The target, phosphocarrier protein HPr from Chlamydiota: MKIVKKVKVKNKFGLHIRPAAAIAKILQSKKSSVFFTYKNDTVNARSVMGILSLVIKKNSIISVSVEGVDAEITMKEVTEVLNKCFEEE

The starting minibinder: QNKYSGISAKLLVKIMLAFLEDLSKYSKKAKKLKKKAKKVLKDFKKTKDEKALEKFHNKYESKILKFLFKLMKKGIDLDEIQEKLDKVLKEN

This is the structural model for those sequences.
């Protein structure tokens, strides 16, 4: 099963190390392949360094591609991270 | 070849090095990887061999991520790492 969605990044400081690490952590327990595309650059979402190299700012629109047997729950959990603020205290 | 178009291997290894600068404070293995990352970047200045950089990134990325996750459980300060990353990303 393959799902592709355009997702707005609502993380307060963009896709920085905290949300990038959270995505990679979620994907450790998932079977689906996940790719982010931004400004013609595509990276494997399991790669924290790849995600960071995209320099994605708050409110940017990215394409999320999820393919696998657990694609629906994988897309849901990834988009939940992208919707979080990730404020530091 | 076109799987991750637009992302340079040099940038990825520089990002790895930014992680290793802080991780090496807590791990001898990370300190050794830091030396290797510096060497592969130095060799690239002469050879311009992007495949050597890609090979290094692919070989060691998972180890660096495992170190990062382990230290995140212990509550390390990610802001210091992010500051180094911001400098690398700004320069490239």

The site centres on the target's hydrophobic Ile17, Val48, Met49 and Leu52, bordered by its polar His16, Arg18, Lys25, Ser47 and Ser53. All structures and binding effects here are computed, not measured. Each candidate alters the incumbent, the best design so far. Changes are always in the binder, and the partners they touch are the target's.

Would you keep or drop a candidate with Phe19 to Ile and Lys66 to Asn? Phe19 rests against target Ile17, Met49 and Leu52; Lys66 has no steady partner.

Prediction: Either way; binding hardly shifts, so the incumbent stays. Ile19 retains only Ile17, and Asn66 grazes target Gln28. Small losses and gains may cancel.

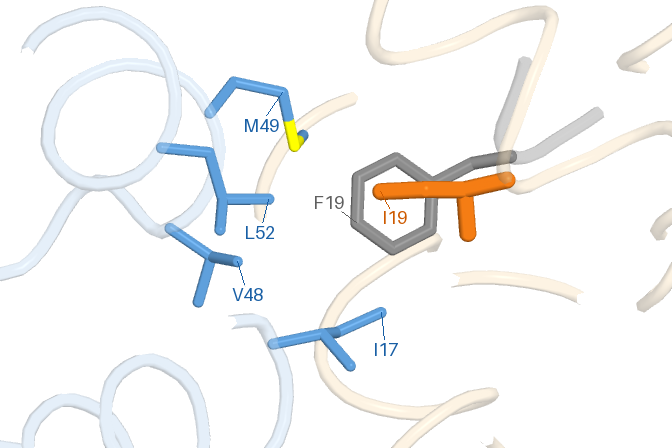
Phe19 (gray) to Ile (orange), with target Ile17, Val48, Met49 and Leu52 in blue. Dashes in these pictures mark polar contacts in a single prediction; the text goes by what most predictions agree on, which may be fewer bonds.

Is binding gained or reduced with Leu65 to Glu and Leu78 to Tyr? Leu65 touches target Val48, and Leu78 meets Ile17 and Arg18.

Prediction: Reduced. Tyr78 keeps the same partners, while Glu65 hydrogen-bonds to target Ser47 and the backbone of Val48 and Met49. Those bonds may not repay the cost of stripping water from a charge.

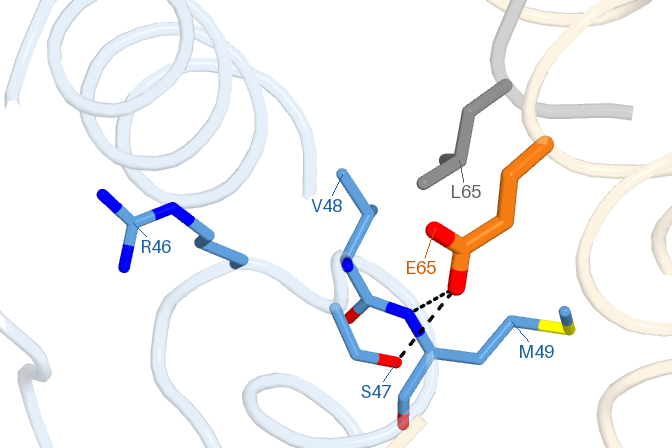
Leu65 to Glu, beside target Ser47, Val48 and Met49.

How do Glu61 to Phe and Met72 to Val rate: helpful, harmful or neutral? Glu61 hydrogen-bonds to target Ser47 and touches Met49; Met72 covers Ala21.

Prediction: Very harmful. No reliable binding arrangement emerges, so contacts cannot explain it, though a rigid ring may crowd the surface near Ser47.

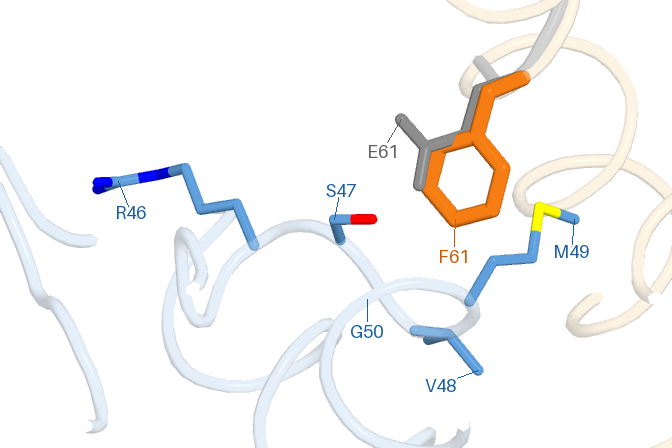
Glu61 to Phe, overlaid on the incumbent's pose near target Ser47 and Met49.

Do Leu11 to Gln and Phe19 to Tyr weaken binding? Leu11 brushes target Ser53, while Phe19 lies against Ile17, Met49 and Leu52.

Prediction: Yes, greatly. The binder cannot be placed with confidence. Burying tyrosine's hydroxyl could be costly, but Gln11 may share the blame.

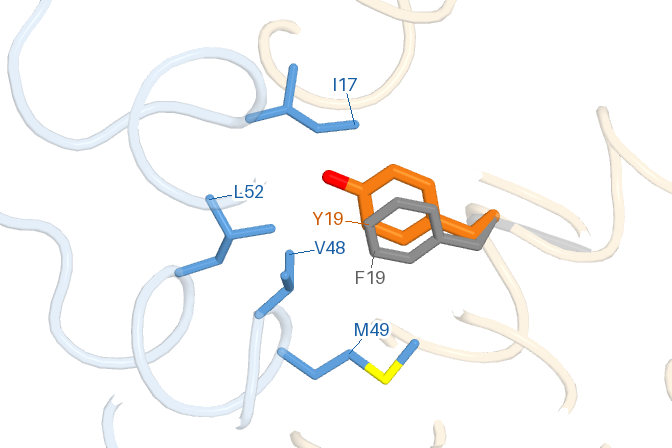
Phe19 to Tyr, overlaid on the incumbent's pose near target Ile17, Met49 and Leu52.

Is it true that Phe19 to Ile with Leu85 to Val leaves binding unaffected? Both old residues touch target Ile17, and Phe19 also reaches Met49 and Leu52.

Prediction: No, binding rises sharply, and this becomes the incumbent. Ile19 meets Ile17 and Met49, Val85 meets Leu52, and binder His57 takes over from Glu61 in bonding to target Ser47. The smaller pair may let the helices settle better, though neither change is tested alone.

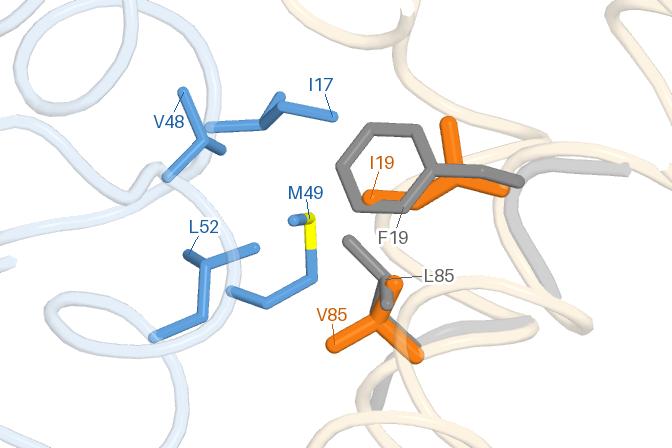
Phe19 to Ile and Leu85 to Val, with target Ile17, Met49 and Leu52.

Would you keep or drop Leu78 to Met with Gln82 to Leu? Leu78 contacts target Ile17 and Arg18; Gln82 lies against His16 and Ile17, hydrogen-bonding to the latter's backbone.

Prediction: Drop it; binding suffers badly. The complex becomes uncertain. Leucine's side chain cannot make that hydrogen bond, which is one plausible cause.

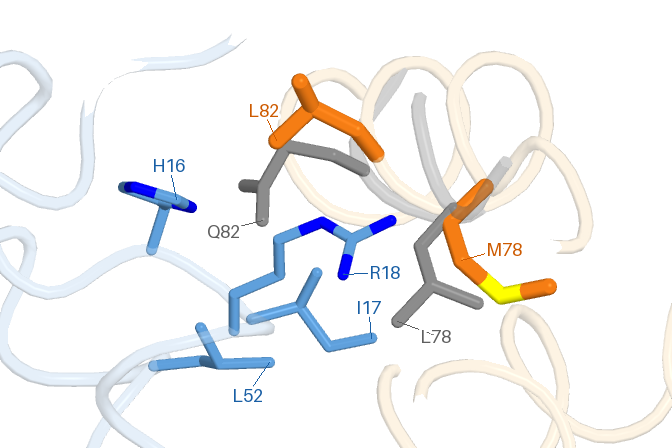
Gln82 to Leu and Leu78 to Met, overlaid on the incumbent's pose near target His16, Ile17 and Arg18.

Is binding gained or reduced with Lys3 to His and Val85 to Met? Lys3 skims target Thr42 and Val43, and Val85 sits on Leu52.

Prediction: Greatly reduced. There is no dependable pose to inspect, but the longer methionine may overfill the space that valine occupies.

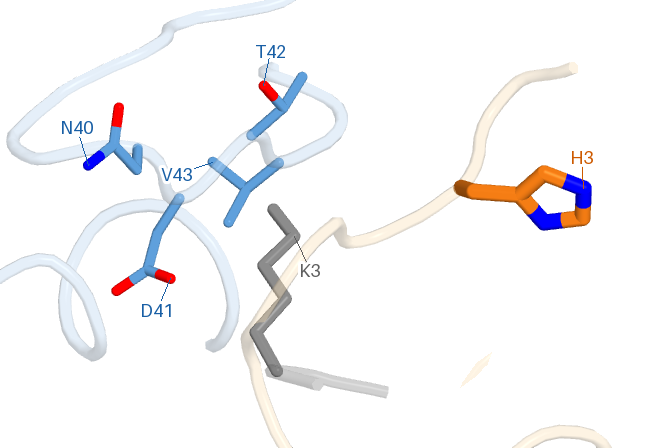
Lys3 to His, overlaid on the incumbent's pose near target Thr42 and Val43.

Does Lys66 to Asn alone help, hurt or do neither? The lysine has no lasting target contact.

Prediction: It helps, and joins the incumbent. Asn66 hydrogen-bonds to target Gln28, an amide pairing that likely explains the gain. It only grazes Gln28 in the first candidate, suggesting that the benefit depends on its surroundings.

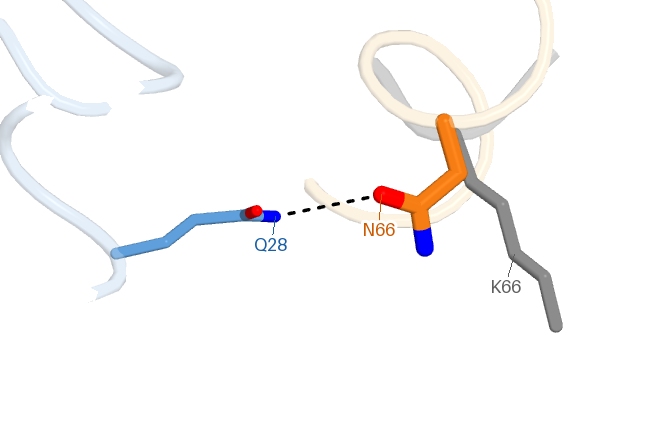
Lys66 to Asn, beside target Gln28.

Do Leu65 to Tyr and Asp79 to His weaken binding? Leu65 now contacts target Ala21, Ala24 and Gln28; Asp79 lies near the target's similarly charged Glu89.

Prediction: Yes, severely. The binder docks differently, with Tyr65 against target His16 and Leu52, bonding to the latter's backbone, and His79 unpartnered. The ring is perhaps too bulky for its original place.

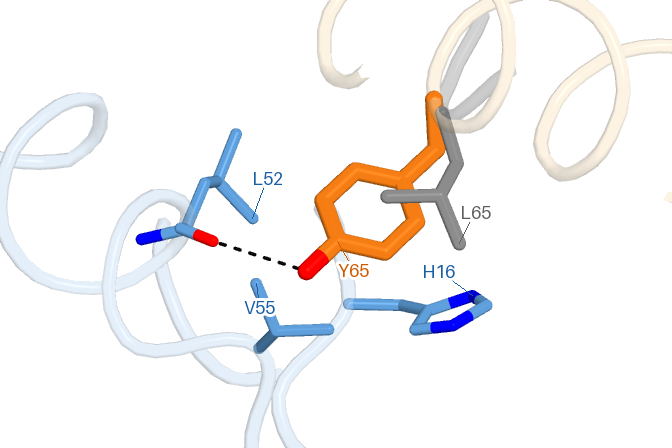
Leu65 to Tyr near target His16, Leu52 and Val55, with the old binder overlaid on the new pose.

Is binding unaffected by Leu12 to Thr, Met16 to Ala, Ile64 to Val and Gln82 to Glu? The first three surround target Met49, while Gln82 holds His16 and Ile17.

Prediction: No, it drops steeply. Glu82 preserves the contacts and backbone bond, and Ala16 still meets Met49, but Thr12 and Val64 scarcely reach it. A looser hydrophobic pocket is the likely cost.

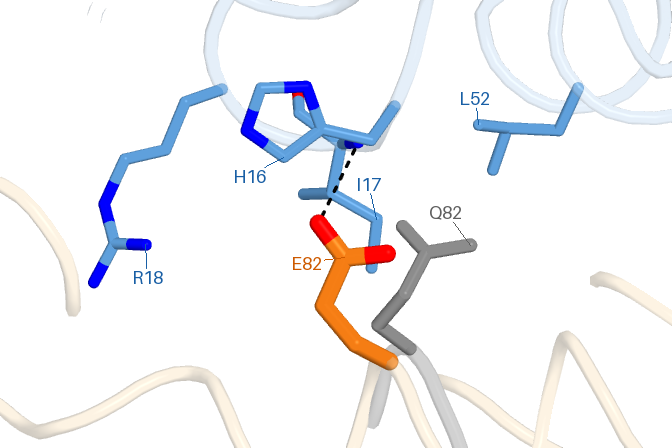
Gln82 to Glu, with target His16, Ile17 and Arg18.

Would you keep or drop Lys10 to Glu with Met72 to Asp? Lys10 has no regular partner; Met72 leans on target Arg18 and Ala21.

Prediction: Either way; binding is similar, and the incumbent stands. Neither new residue holds the target, but binder Asp79 forms a salt bridge with Arg18 and binder Phe69 regains Ala21, possibly compensating.

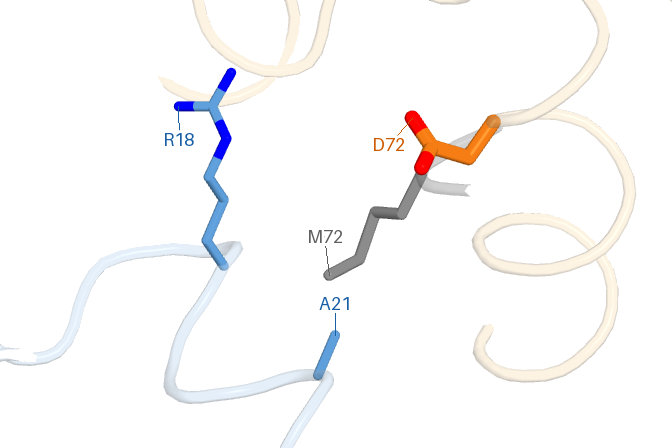
Met72 to Asp, with target Arg18 and Ala21.

Is binding gained or reduced with Ile7 to Leu and Leu11 to Ile? Ile7 nestles against target Asp41 and Ser53, and Leu11 just reaches Ser53.

Prediction: Much reduced. Neither replacement keeps a steady contact. These isomers differ only in branching, so shape seems to matter beyond hydrophobicity.

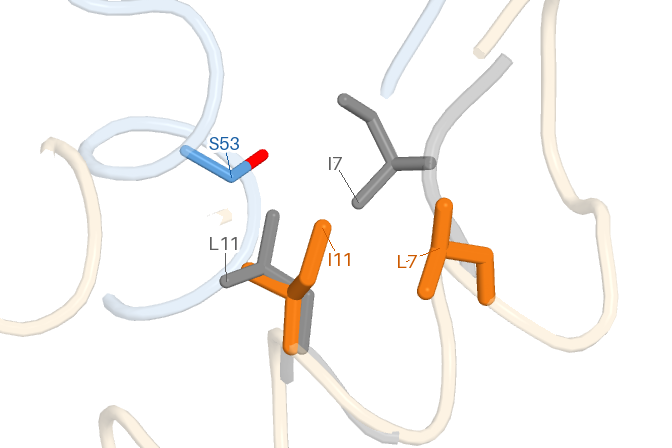
Ile7 to Leu and Leu11 to Ile near target Ser53, with the old binder overlaid on the new pose.

How would you rate Leu12 to Val, Ile19 to Met, Leu68 to Ala and Leu89 to Met? Leu12 and Ile19 touch target Met49, Leu68 touches Ile17 and Val48, and Leu89 touches Ser53 and Val55.

Prediction: They hurt badly. The pose shifts: Met19 stays on Met49, Val12 moves to target Ile17 and Arg18, Met89 to the area around target Ala24, and Ala68 loses contact. Removing hydrophobic bulk may undermine the original fit.

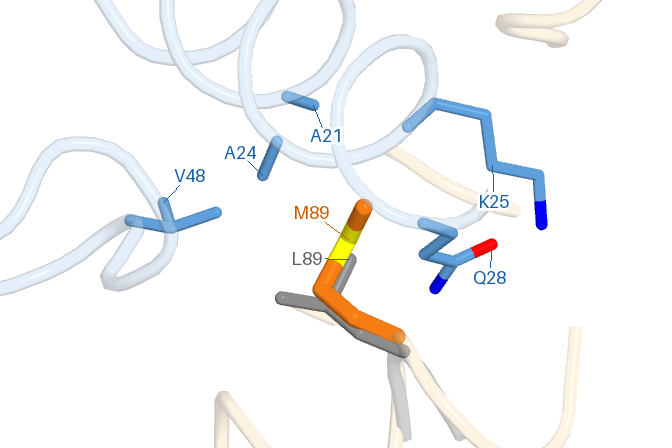
Leu89 to Met near target Ala21, Ala24, Lys25 and Gln28, with the old binder overlaid on the new pose.

Do Ser5 to Asn and Leu68 to Ile weaken binding? Ser5 grazes target Thr42, and Leu68 spans Ile17 and Val48.

Prediction: No, binding looks unaffected, and neither is adopted. Ile68 keeps the same partners, probably a like-for-like exchange. Asn5 adds a backbone-to-backbone hydrogen bond with Thr42, without evident benefit.

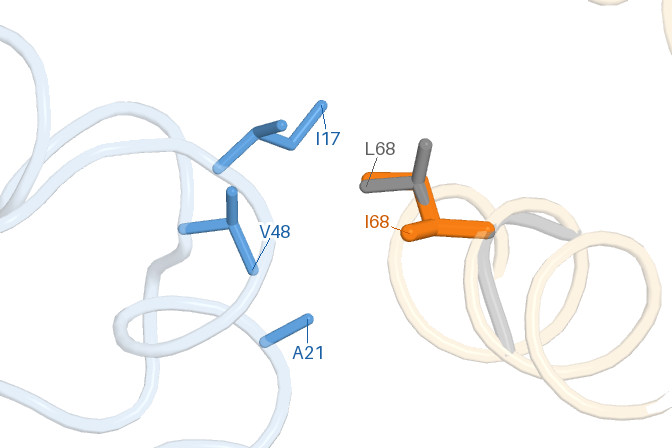
Leu68 to Ile, with target Ile17, Ala21 and Val48.

Is it true that Glu61 to Gln, Leu65 to Ala, Leu68 to Ile and Leu89 to Asn leave binding unaffected? Glu61 now only brushes target Arg46, Ser47 and Met49. Leu65 meets Ala21, Ala24 and Gln28; Leu68, Ile17 and Val48; and Leu89, Ser53 and Val55.

Prediction: No, binding rises, and all four enter the incumbent. Gln61 rests on Ser47, Ala65 makes only light contact, Ile68 adds Ala21, and Asn89 keeps Val55 while hydrogen-bonding to the target's Leu52 backbone. Binder Asn66 also bonds to target Lys25. The added polar bonds may contribute, but the credit belongs to the set.

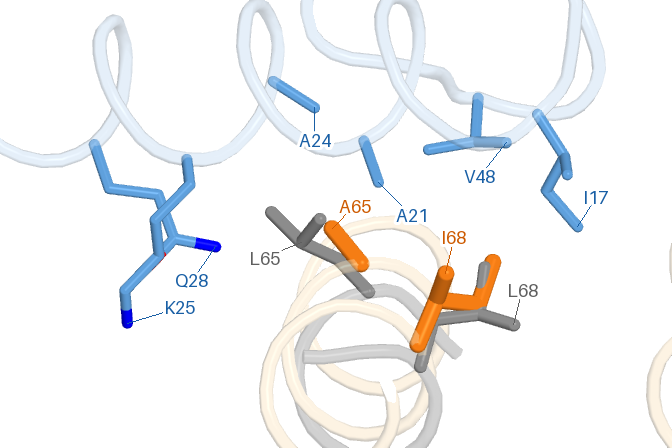
Leu65 to Ala and Leu68 to Ile, with target Ile17, Ala21, Ala24 and Val48.

Would you keep or drop Gln1 to Arg with Gln61 to Val? Gln1 skims target Phe35, and Gln61 sits against Ser47.

Prediction: Either way; binding holds level, and the incumbent remains. Arg1 has no stable partner, while Val61 touches target Arg46 and Ser47, suggesting that an amide is dispensable here.

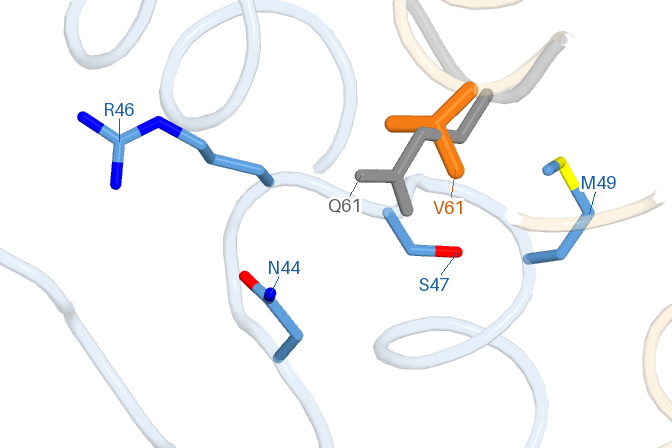
Gln61 to Val, beside target Arg46 and Ser47.

Is binding gained or reduced with Met16 to Gly and Gln61 to Leu? The old residues contact target Met49 and Ser47, respectively.

Prediction: Neither; it is essentially unchanged, so the incumbent stays. Gly16 hardly reaches Met49, and Leu61 meets target Arg46 and Ser47. The rest of the pocket may suffice, or Leu61 may offset a loss.

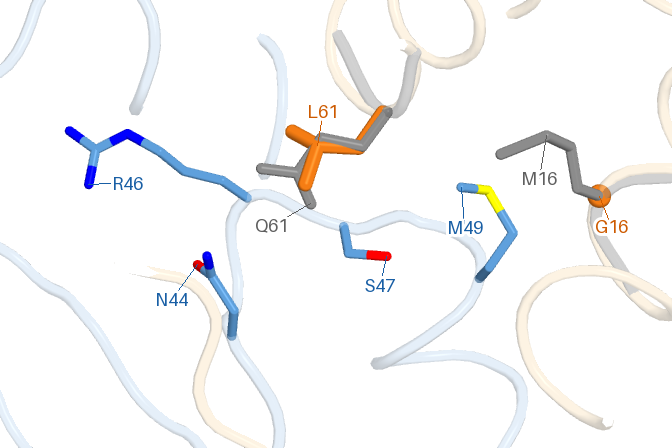
Gln61 to Leu and Met16 to Gly, with target Arg46, Ser47 and Met49.

The best design carries Phe19 to Ile, Glu61 to Gln, Leu65 to Ala, Lys66 to Asn, Leu68 to Ile, Leu85 to Val and Leu89 to Asn. It is predicted to bind far better than the start: QNKYSGISAKLLVKIMLAILEDLSKYSKKAKKLKKKAKKVLKDFKKTKDEKALEKFHNKYQSKIANFIFKLMKKGIDLDEIQEKVDKVNKEN

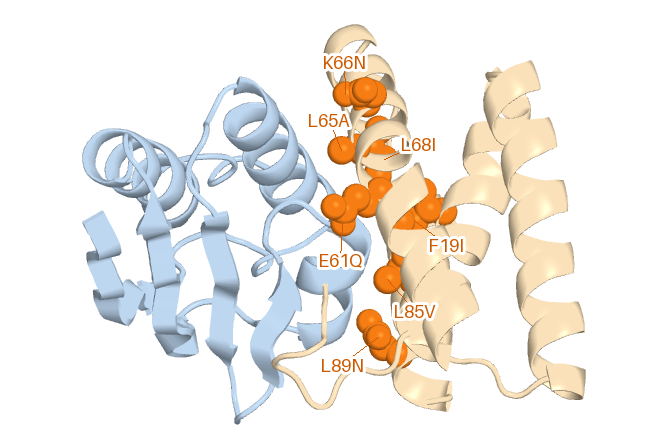
The final complex, with the target pale blue, the binder pale orange and changed side chains as orange spheres.

What does this target want from a binder? The predictions favor a hydrophobic pocket for its Met49, lined by binder Leu12, Ile15, Ile19 and Ile64. They favor aliphatic cover elsewhere too: binder Ile68, Leu78 and Ile81 on target Ile17, Val85 on target Leu52, and Ile7 by target Ser53. Around this core they favor polar side chains that hydrogen-bond: His57 to target Ser47, Asn66 to target Lys25 and Gln28, and Gln82 and Asn89 to the target's backbone. Binder positions 16 and 72 appear more forgiving, and 61 accepts Gln, Val or Leu.

The cautions all come from combined changes, so each is tentative. The predictions disfavor aromatic rings at binder positions 61 and 65, Glu at 65, Tyr at 19, Leu at 82, Met at 85, altered branching at 7 and 11, and trimming several core side chains at once.